Shaping a nanobody against the RNase P modulator RnpM

The site considered here on RnpM from Pseudoramibacter alactolyticus poses a mixed chemical problem. Acidic side chains and exposed backbone need polar partners once water is displaced, while a nearby leucine, proline and methionine offer nonpolar surface to cover. All structures and binding outcomes below are computational estimates, and none has been measured.

The target sequence is: MMKKIPMRTCIACKEKQPKKDLIRIVYNETEGLTYDLTGKKNGRGAYICQNLQCLDKLKKETIQSALKQSIGNEAFDQLIVALRKEIQPM

The starting nanobody is: EVQLVESGGGLVRAGGSLRLSCAASLRFSTEPGQKFGWFRQDPGKEREFVAAILVTGSVTSYPDSVKGRFTISKDNARNAVYLQMNNLKPEDTAVYYCAVRVYNPYTGDHTYYWGQGTQVTVSS

Backbone model:
Amino acid sequence: MMKKIPMRTCIACKEKQPKKDLIRIVYNETEGLTYDLTGKKNGRGAYICQNLQCLDKLKKETIQSALKQSIGNEAFDQLIVALRKEIQPM
Amino acid sequence: EVQLVESGGGLVRAGGSLRLSCAASLRFSTEPGQKFGWFRQDPGKEREFVAAILVTGSVTSYPDSVKGRFTISKDNARNAVYLQMNNLKPEDTAVYYCAVRVYNPYTGDHTYYWGQGTQVTVSS
Repeated sequence: MMKKIPMRTCIACKEKQPKKDLIRIVYNETEGLTYDLTGKKNGRGAYICQNLQCLDKLKKETIQSALKQSIGNEAFDQLIVALRKEIQPM
Repeated sequence: EVQLVESGGGLVRAGGSLRLSCAASLRFSTEPGQKFGWFRQDPGKEREFVAAILVTGSVTSYPDSVKGRFTISKDNARNAVYLQMNNLKPEDTAVYYCAVRVYNPYTGDHTYYWGQGTQVTVSS
């Protein structure tokens, strides 16, 4: 039987993409709010496209809803900085 | 330890096409975050980003200066990345470098490896 490619919805643009084309956002008590390239960090995951357009649209409230977790402004700002650096083409 | 070898550069008239190849010594990884890209550089200037591709997926990126004219692609079986350059202009003249950005999942750091470059010259 042919395998299906795992698909996830980007929380910014709401489009479905192959999971491997997205970046996972996660919250856990050990690392706080962070992104996860490995897929192995603990916690509920939310996904975003690897482009600056989607990153610029991303709002704290969207992350809070997707992760079912209250997110502080500082944690959100730090995540945006980290994601912007990761999403750079190179 | 990672070696990248570019080929396919040369002299071409404006409006022409070239296809650059980059052979990697390392098998393409299924590790997330690994990216291949092409950069170009005129003497005395900073390297300019030209194209990138996410190796484990299909996400590509281009600056406006080459969008619609250049296409990056990969061939996992050959451990190769290509840059198809169409409708070439004199301002595309440069040394073109292949690069890979490798993600270390244990440290979270990225390491860049560069090829030695291949010359592309576009005559008027």

Numbering runs sequentially along each chain, following no antibody scheme. Initially, binder Phe39, Phe49, Ala52, Ser61 and Tyr112 surround the target's terminal Pro89 and Met90. Binder Lys35, Arg101 and His110 hydrogen-bond to target Glu86, Ser58 and Val59 meet target Asp21, and Pro32 and Tyr103 cover target Leu37. Each mutant is made from and compared with the current lead, at first this starting design.

Following K35V, T56Q, H110N and Y112L, predicted affinity falls sharply. In the lead, Lys35, His110 and Tyr112 hydrogen-bond along the target's C-terminal segment. Shorter side chains plausibly forfeit those bonds, but the mutant cannot be placed reliably on the target.

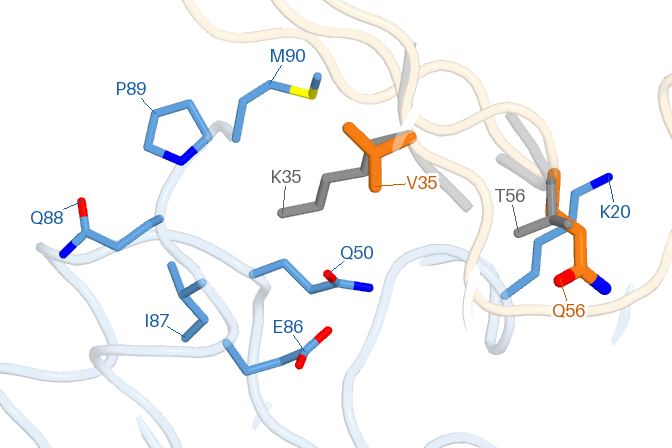
K35V and T56Q are overlaid on the earlier pose near target Lys20, Glu86 and Gln88, with old side chains gray, new ones orange and target residues blue. The close-ups each come from a single predicted structure, whose polar contacts are dashed; the description keeps to bonds found in a majority of the models.

In the predictions, S58N, V59L and R101Y appear to compromise binding severely. No dependable complex emerges. Tyrosine cannot reproduce the salt bridge from Arg101 to target Glu86, though the simultaneous changes facing target Asp21 may share the blame.

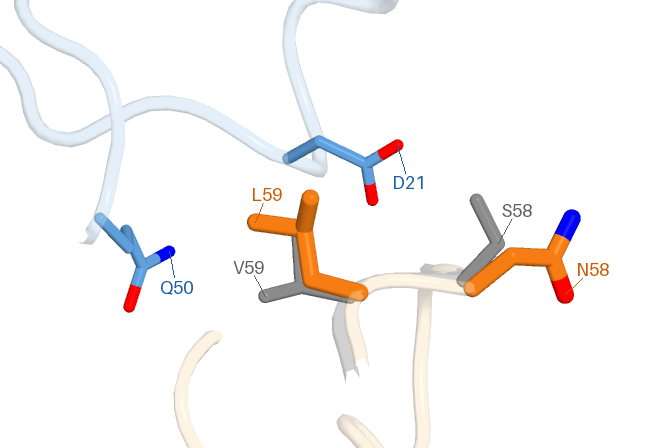
V59L and S58N are overlaid on the earlier pose beside target Asp21 and Gln50.

Consider P32V with V59R, which tends to worsen modelled binding. Packing against target Leu37 and Asp21 dwindles to glancing contact, and binder Ser58 loses its side-chain hydrogen bond to Asp21. The new arginine forms no salt bridge with that aspartate despite its complementary charge.

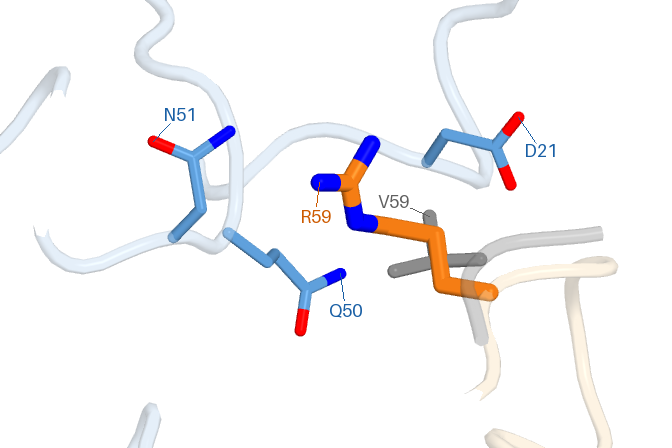
V59R is shown with target Asp21, Gln50 and Asn51.

Adding L54R, T56D and G57Y should make binding weaker, by the computed estimate. These CDR2 positions originally skim target Lys20, and now all brush target Leu37, suggesting a shifted pose. Packing is gained on target Thr38 and Lys85, but the backbone of binder Ser58 releases target Asp21.

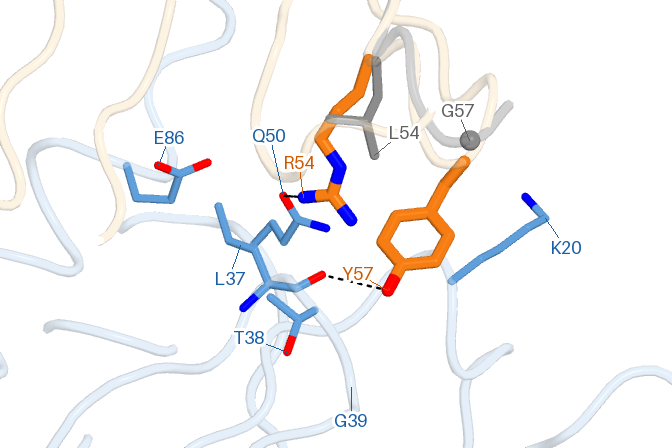
L54R and G57Y appear near target Lys20, Leu37 and Gln50, with the old binder overlaid on the new pose.

After T56Q, Y103H and Y112I, predicted affinity increases, and this mutant becomes the current lead. The contacts do not explain why. Gln56 still only grazes target Lys20, His103 leaves target Leu37, and Ile112 gives up tyrosine's hydrogen bond and close packing with target Met90. Binder Lys35 also loses its bond to the target's Glu86 backbone.

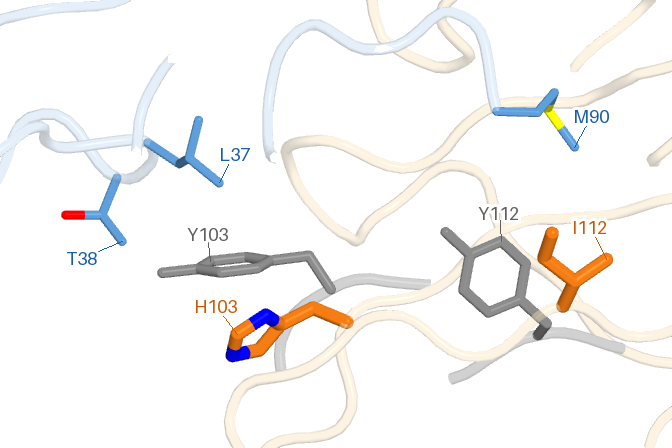
Y103H and Y112I are shown with target Leu37, Thr38 and Met90.

As modelled, P32A, G33A and G37A appear to impair binding greatly. Binder positions 32 and 33 withdraw from target Leu37. Binder Ala37 presses on target Met90, while Phe49 and Ala52 lose that methionine and Ser61 loses target Pro89. The added methyl group may crowd the target's tail out of its seat.

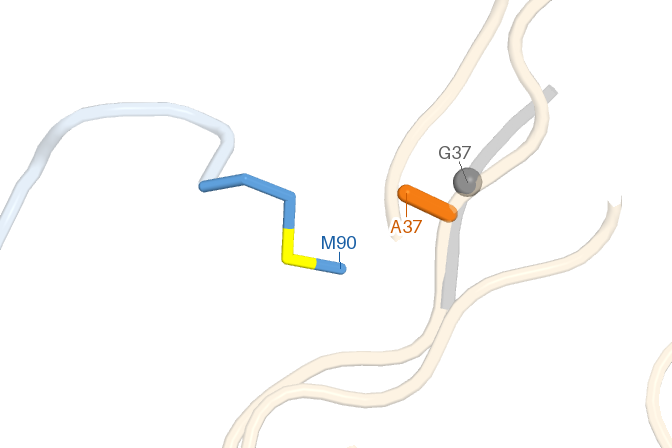
G37A is shown beside target Met90.

Consider S29G with F36A, which tends to improve predicted binding and is carried forward. Before and after, position 29 has no lasting target contact and position 36 merely skims target Met90. An effect on the shape of CDR1 is possible, but the contacts offer no explanation.

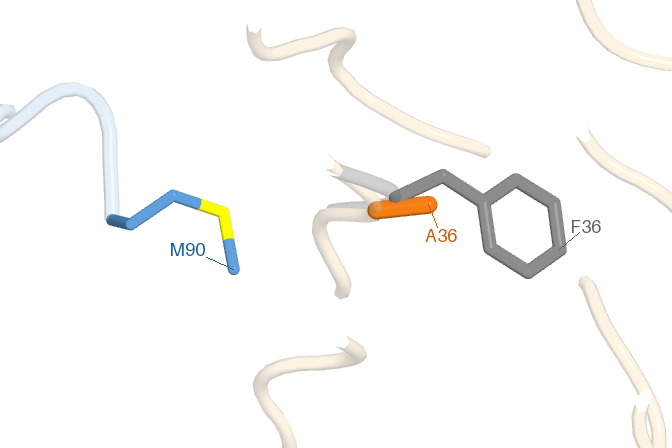
F36A is shown beside target Met90.

Adding G57H, S58R, S61T and A99D is expected to make binding much weaker. The mutant's placement is uncertain. Arginine may be too long to reproduce the bonding of Ser58 to target Asp21, and Asp99 puts a charge where alanine borders the nonpolar target Met90.

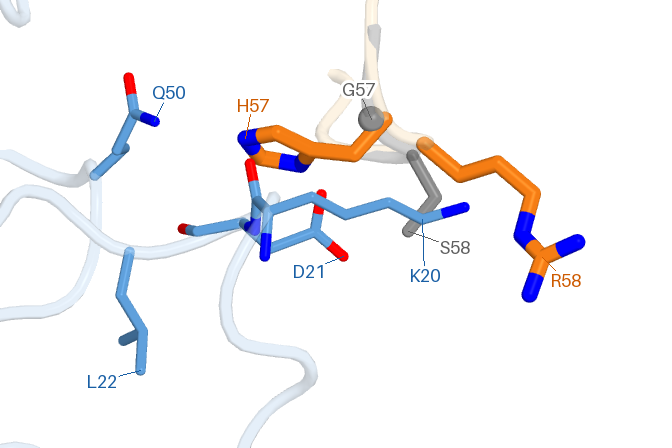
G57H and S58R are overlaid on the earlier pose near target Lys20 and Asp21.

With T30D, S58T and Y106V, predicted affinity is roughly maintained, and the current lead stays. Threonine retains serine's hydroxyl, and both the backbone and side-chain hydrogen bonds to target Asp21 survive. Positions 30 and 106 make no persistent target contact in either form.

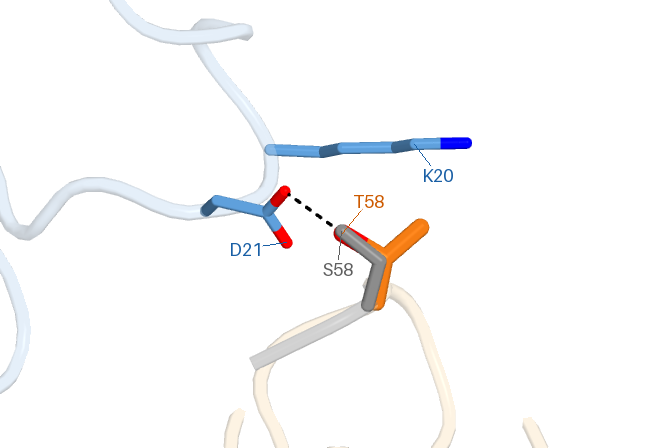
S58T is shown with target Lys20 and Asp21.

In the calculations, G29T, A36F, Q56T and I112Y appear to compromise binding heavily. Tyr112 recovers its packing and hydrogen bond with target Met90, while the other positions remain peripheral. The set largely undoes the mutations adopted so far, and shows that richer local contacts need not mean a better design.

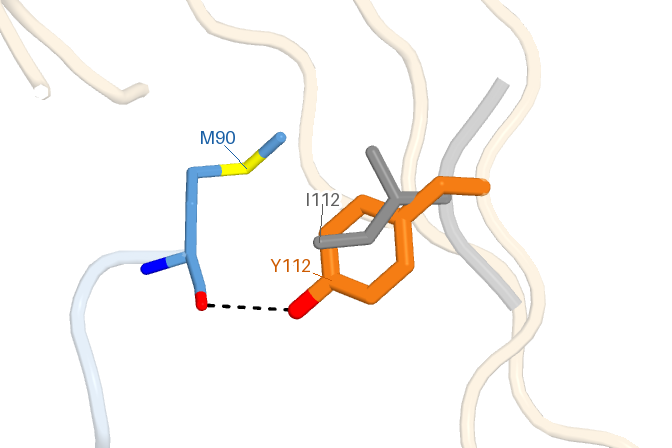
I112Y is shown beside target Met90.

Consider Q56R with S58T, which tends to leave modelled binding alone and is not adopted. Thr58 again preserves the bonds to target Asp21. Arg56, like glutamine, only brushes target Lys20, perhaps too loosely for their like charges to matter.

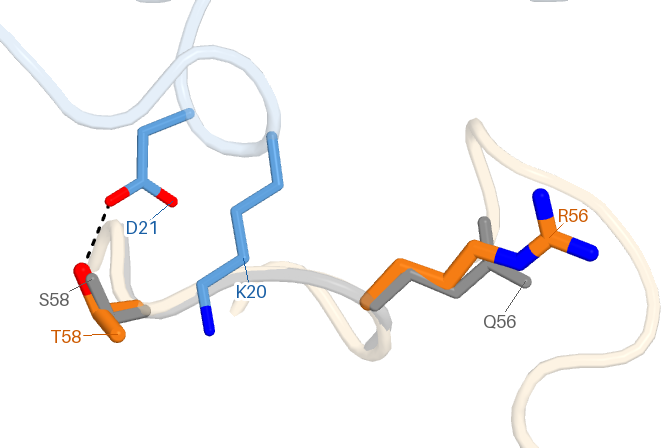
S58T and Q56R are shown with target Lys20 and Asp21.

Adding V59Y and A99M is predicted to make binding far weaker. Tyr59 gains hydrogen bonds to target Asp21 and Gln50, and Met99 grazes target Pro89 instead of Met90. Although binder Ile112 now rests on Met90, Phe49 loses it and Ala52 loses both terminal residues. The extra bulk probably displaces the tail.

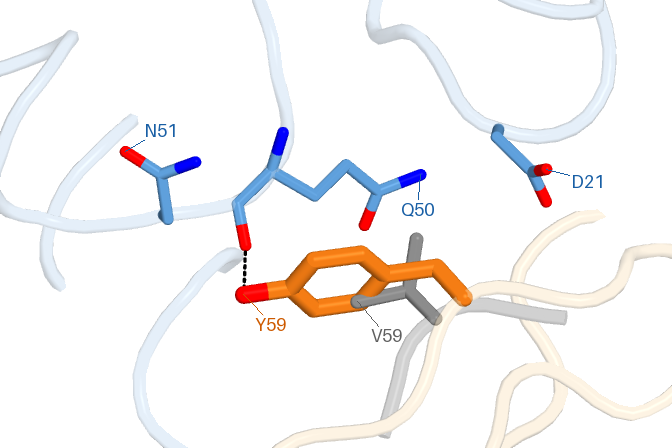
V59Y is shown with target Asp21, Gln50 and Asn51.

Following K35L, A36F and D109E, computed affinity drops steeply. In the current lead, Lys35 hydrogen-bonds to the target backbone at Ile87 and Gln88, and Asp109 forms a salt bridge with target Lys85. Glutamate keeps the charge, whereas leucine's side chain cannot donate hydrogen bonds. K35L is therefore a suspect, but the return of Phe36 may contribute, and there is no trustworthy pose to inspect.

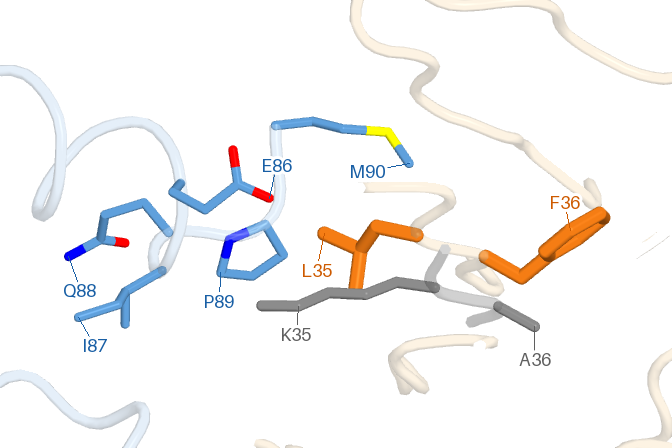
K35L and A36F are overlaid on the earlier pose along target Glu86 to Met90.

In the predictions, G33A, R101N and D109N appear to damage binding badly. The neutral asparagines abandon the salt bridges to target Glu86 and Lys85, and Asn101 scarcely reaches target Met90. Binder Ala33 and Pro32 also lose touch with target Leu37, so lost charge pairing may be only part of the cause.

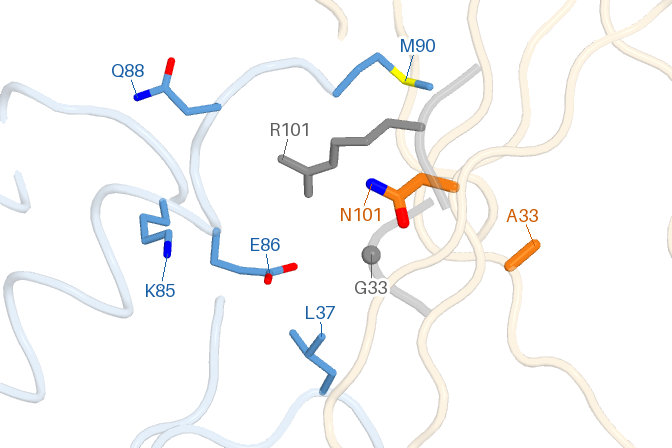
R101N and G33A are shown with target Leu37, Lys85, Glu86 and Met90.

Consider T30D, Q34L, S58T and Y106V, which together tend to improve predicted binding and become the current lead. The same set without Q34L is neutral, which points to the leucine, at least in this combination. Like the glutamine it replaces, Leu34 has no stable target contact, so it presumably acts indirectly. Thr58 keeps hold of target Asp21, Arg101 gains a hydrogen bond to the target's Lys85 backbone, and His103 settles against target Leu37.

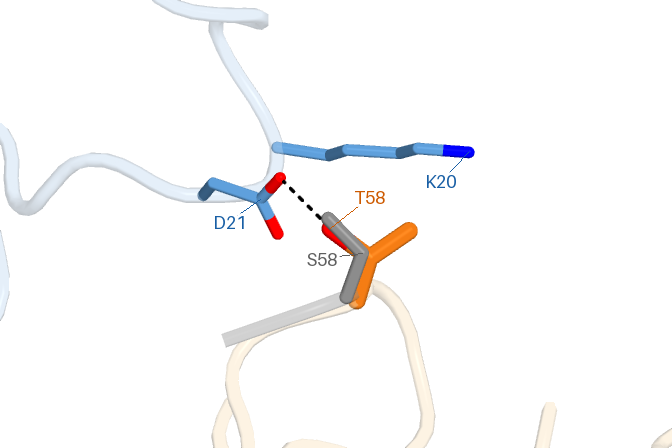
S58T is shown beside target Lys20 and Asp21.

Adding K35N, A52L, T58H and H103I is expected to make binding much weaker. The replaced residues engage, respectively, the target's backbone from Glu86 to Gln88, its Pro89 and Met90, its Asp21 and its Leu37. With all these patches altered and no credible bound arrangement, the loss cannot be assigned to one mutation.

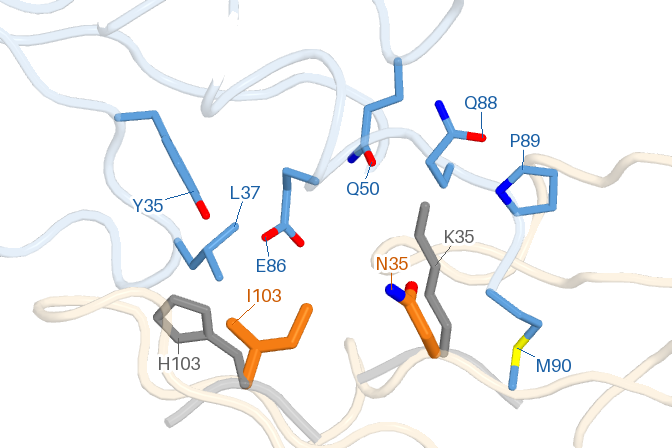
K35N and H103I are overlaid on the earlier pose near target Leu37, Glu86 and Gln88.

The best design overall carries S29G, T30D, Q34L, F36A, T56Q, S58T, Y103H, Y106V and Y112I, and is predicted to bind far better than the start.

Its sequence is: EVQLVESGGGLVRAGGSLRLSCAASLRFGDEPGLKAGWFRQDPGKEREFVAAILVQGTVTSYPDSVKGRFTISKDNARNAVYLQMNNLKPEDTAVYYCAVRVHNPVTGDHTIYWGQGTQVTVSS

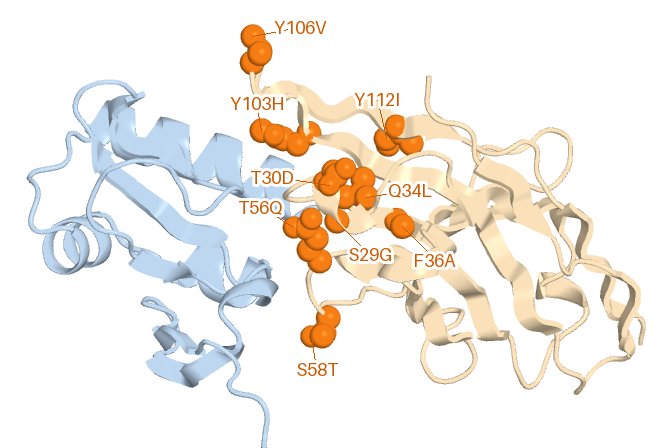
The whole final complex shows the target in pale blue and the binder in pale orange, with side chains that differ from the start as orange spheres.

Against this target, the predictions favor long, positively charged donors at binder Lys35 and Arg101, which engage the target backbone from Lys85 to Gln88, with Arg101 and His110 also holding Glu86. They favor a seat for target Pro89 and Met90 built from aromatic Phe39 and Phe49 and small Ala52 and Ser61. Target Asp21 suits serine or threonine at binder position 58 beside a compact Val59, while Pro32 and His103 supply rings to cover target Leu37.

The predicted gains come with Q34L, with S29G plus F36A, and with the set T56Q, Y103H and Y112I, so residues with little direct contact deserve attention. The changes to avoid, all inferred from combined mutations, are removing the charge at binder position 35 or 101, enlarging Gly37 or Ala99, and gaining contacts elsewhere at the cost of the packing around the target's tail.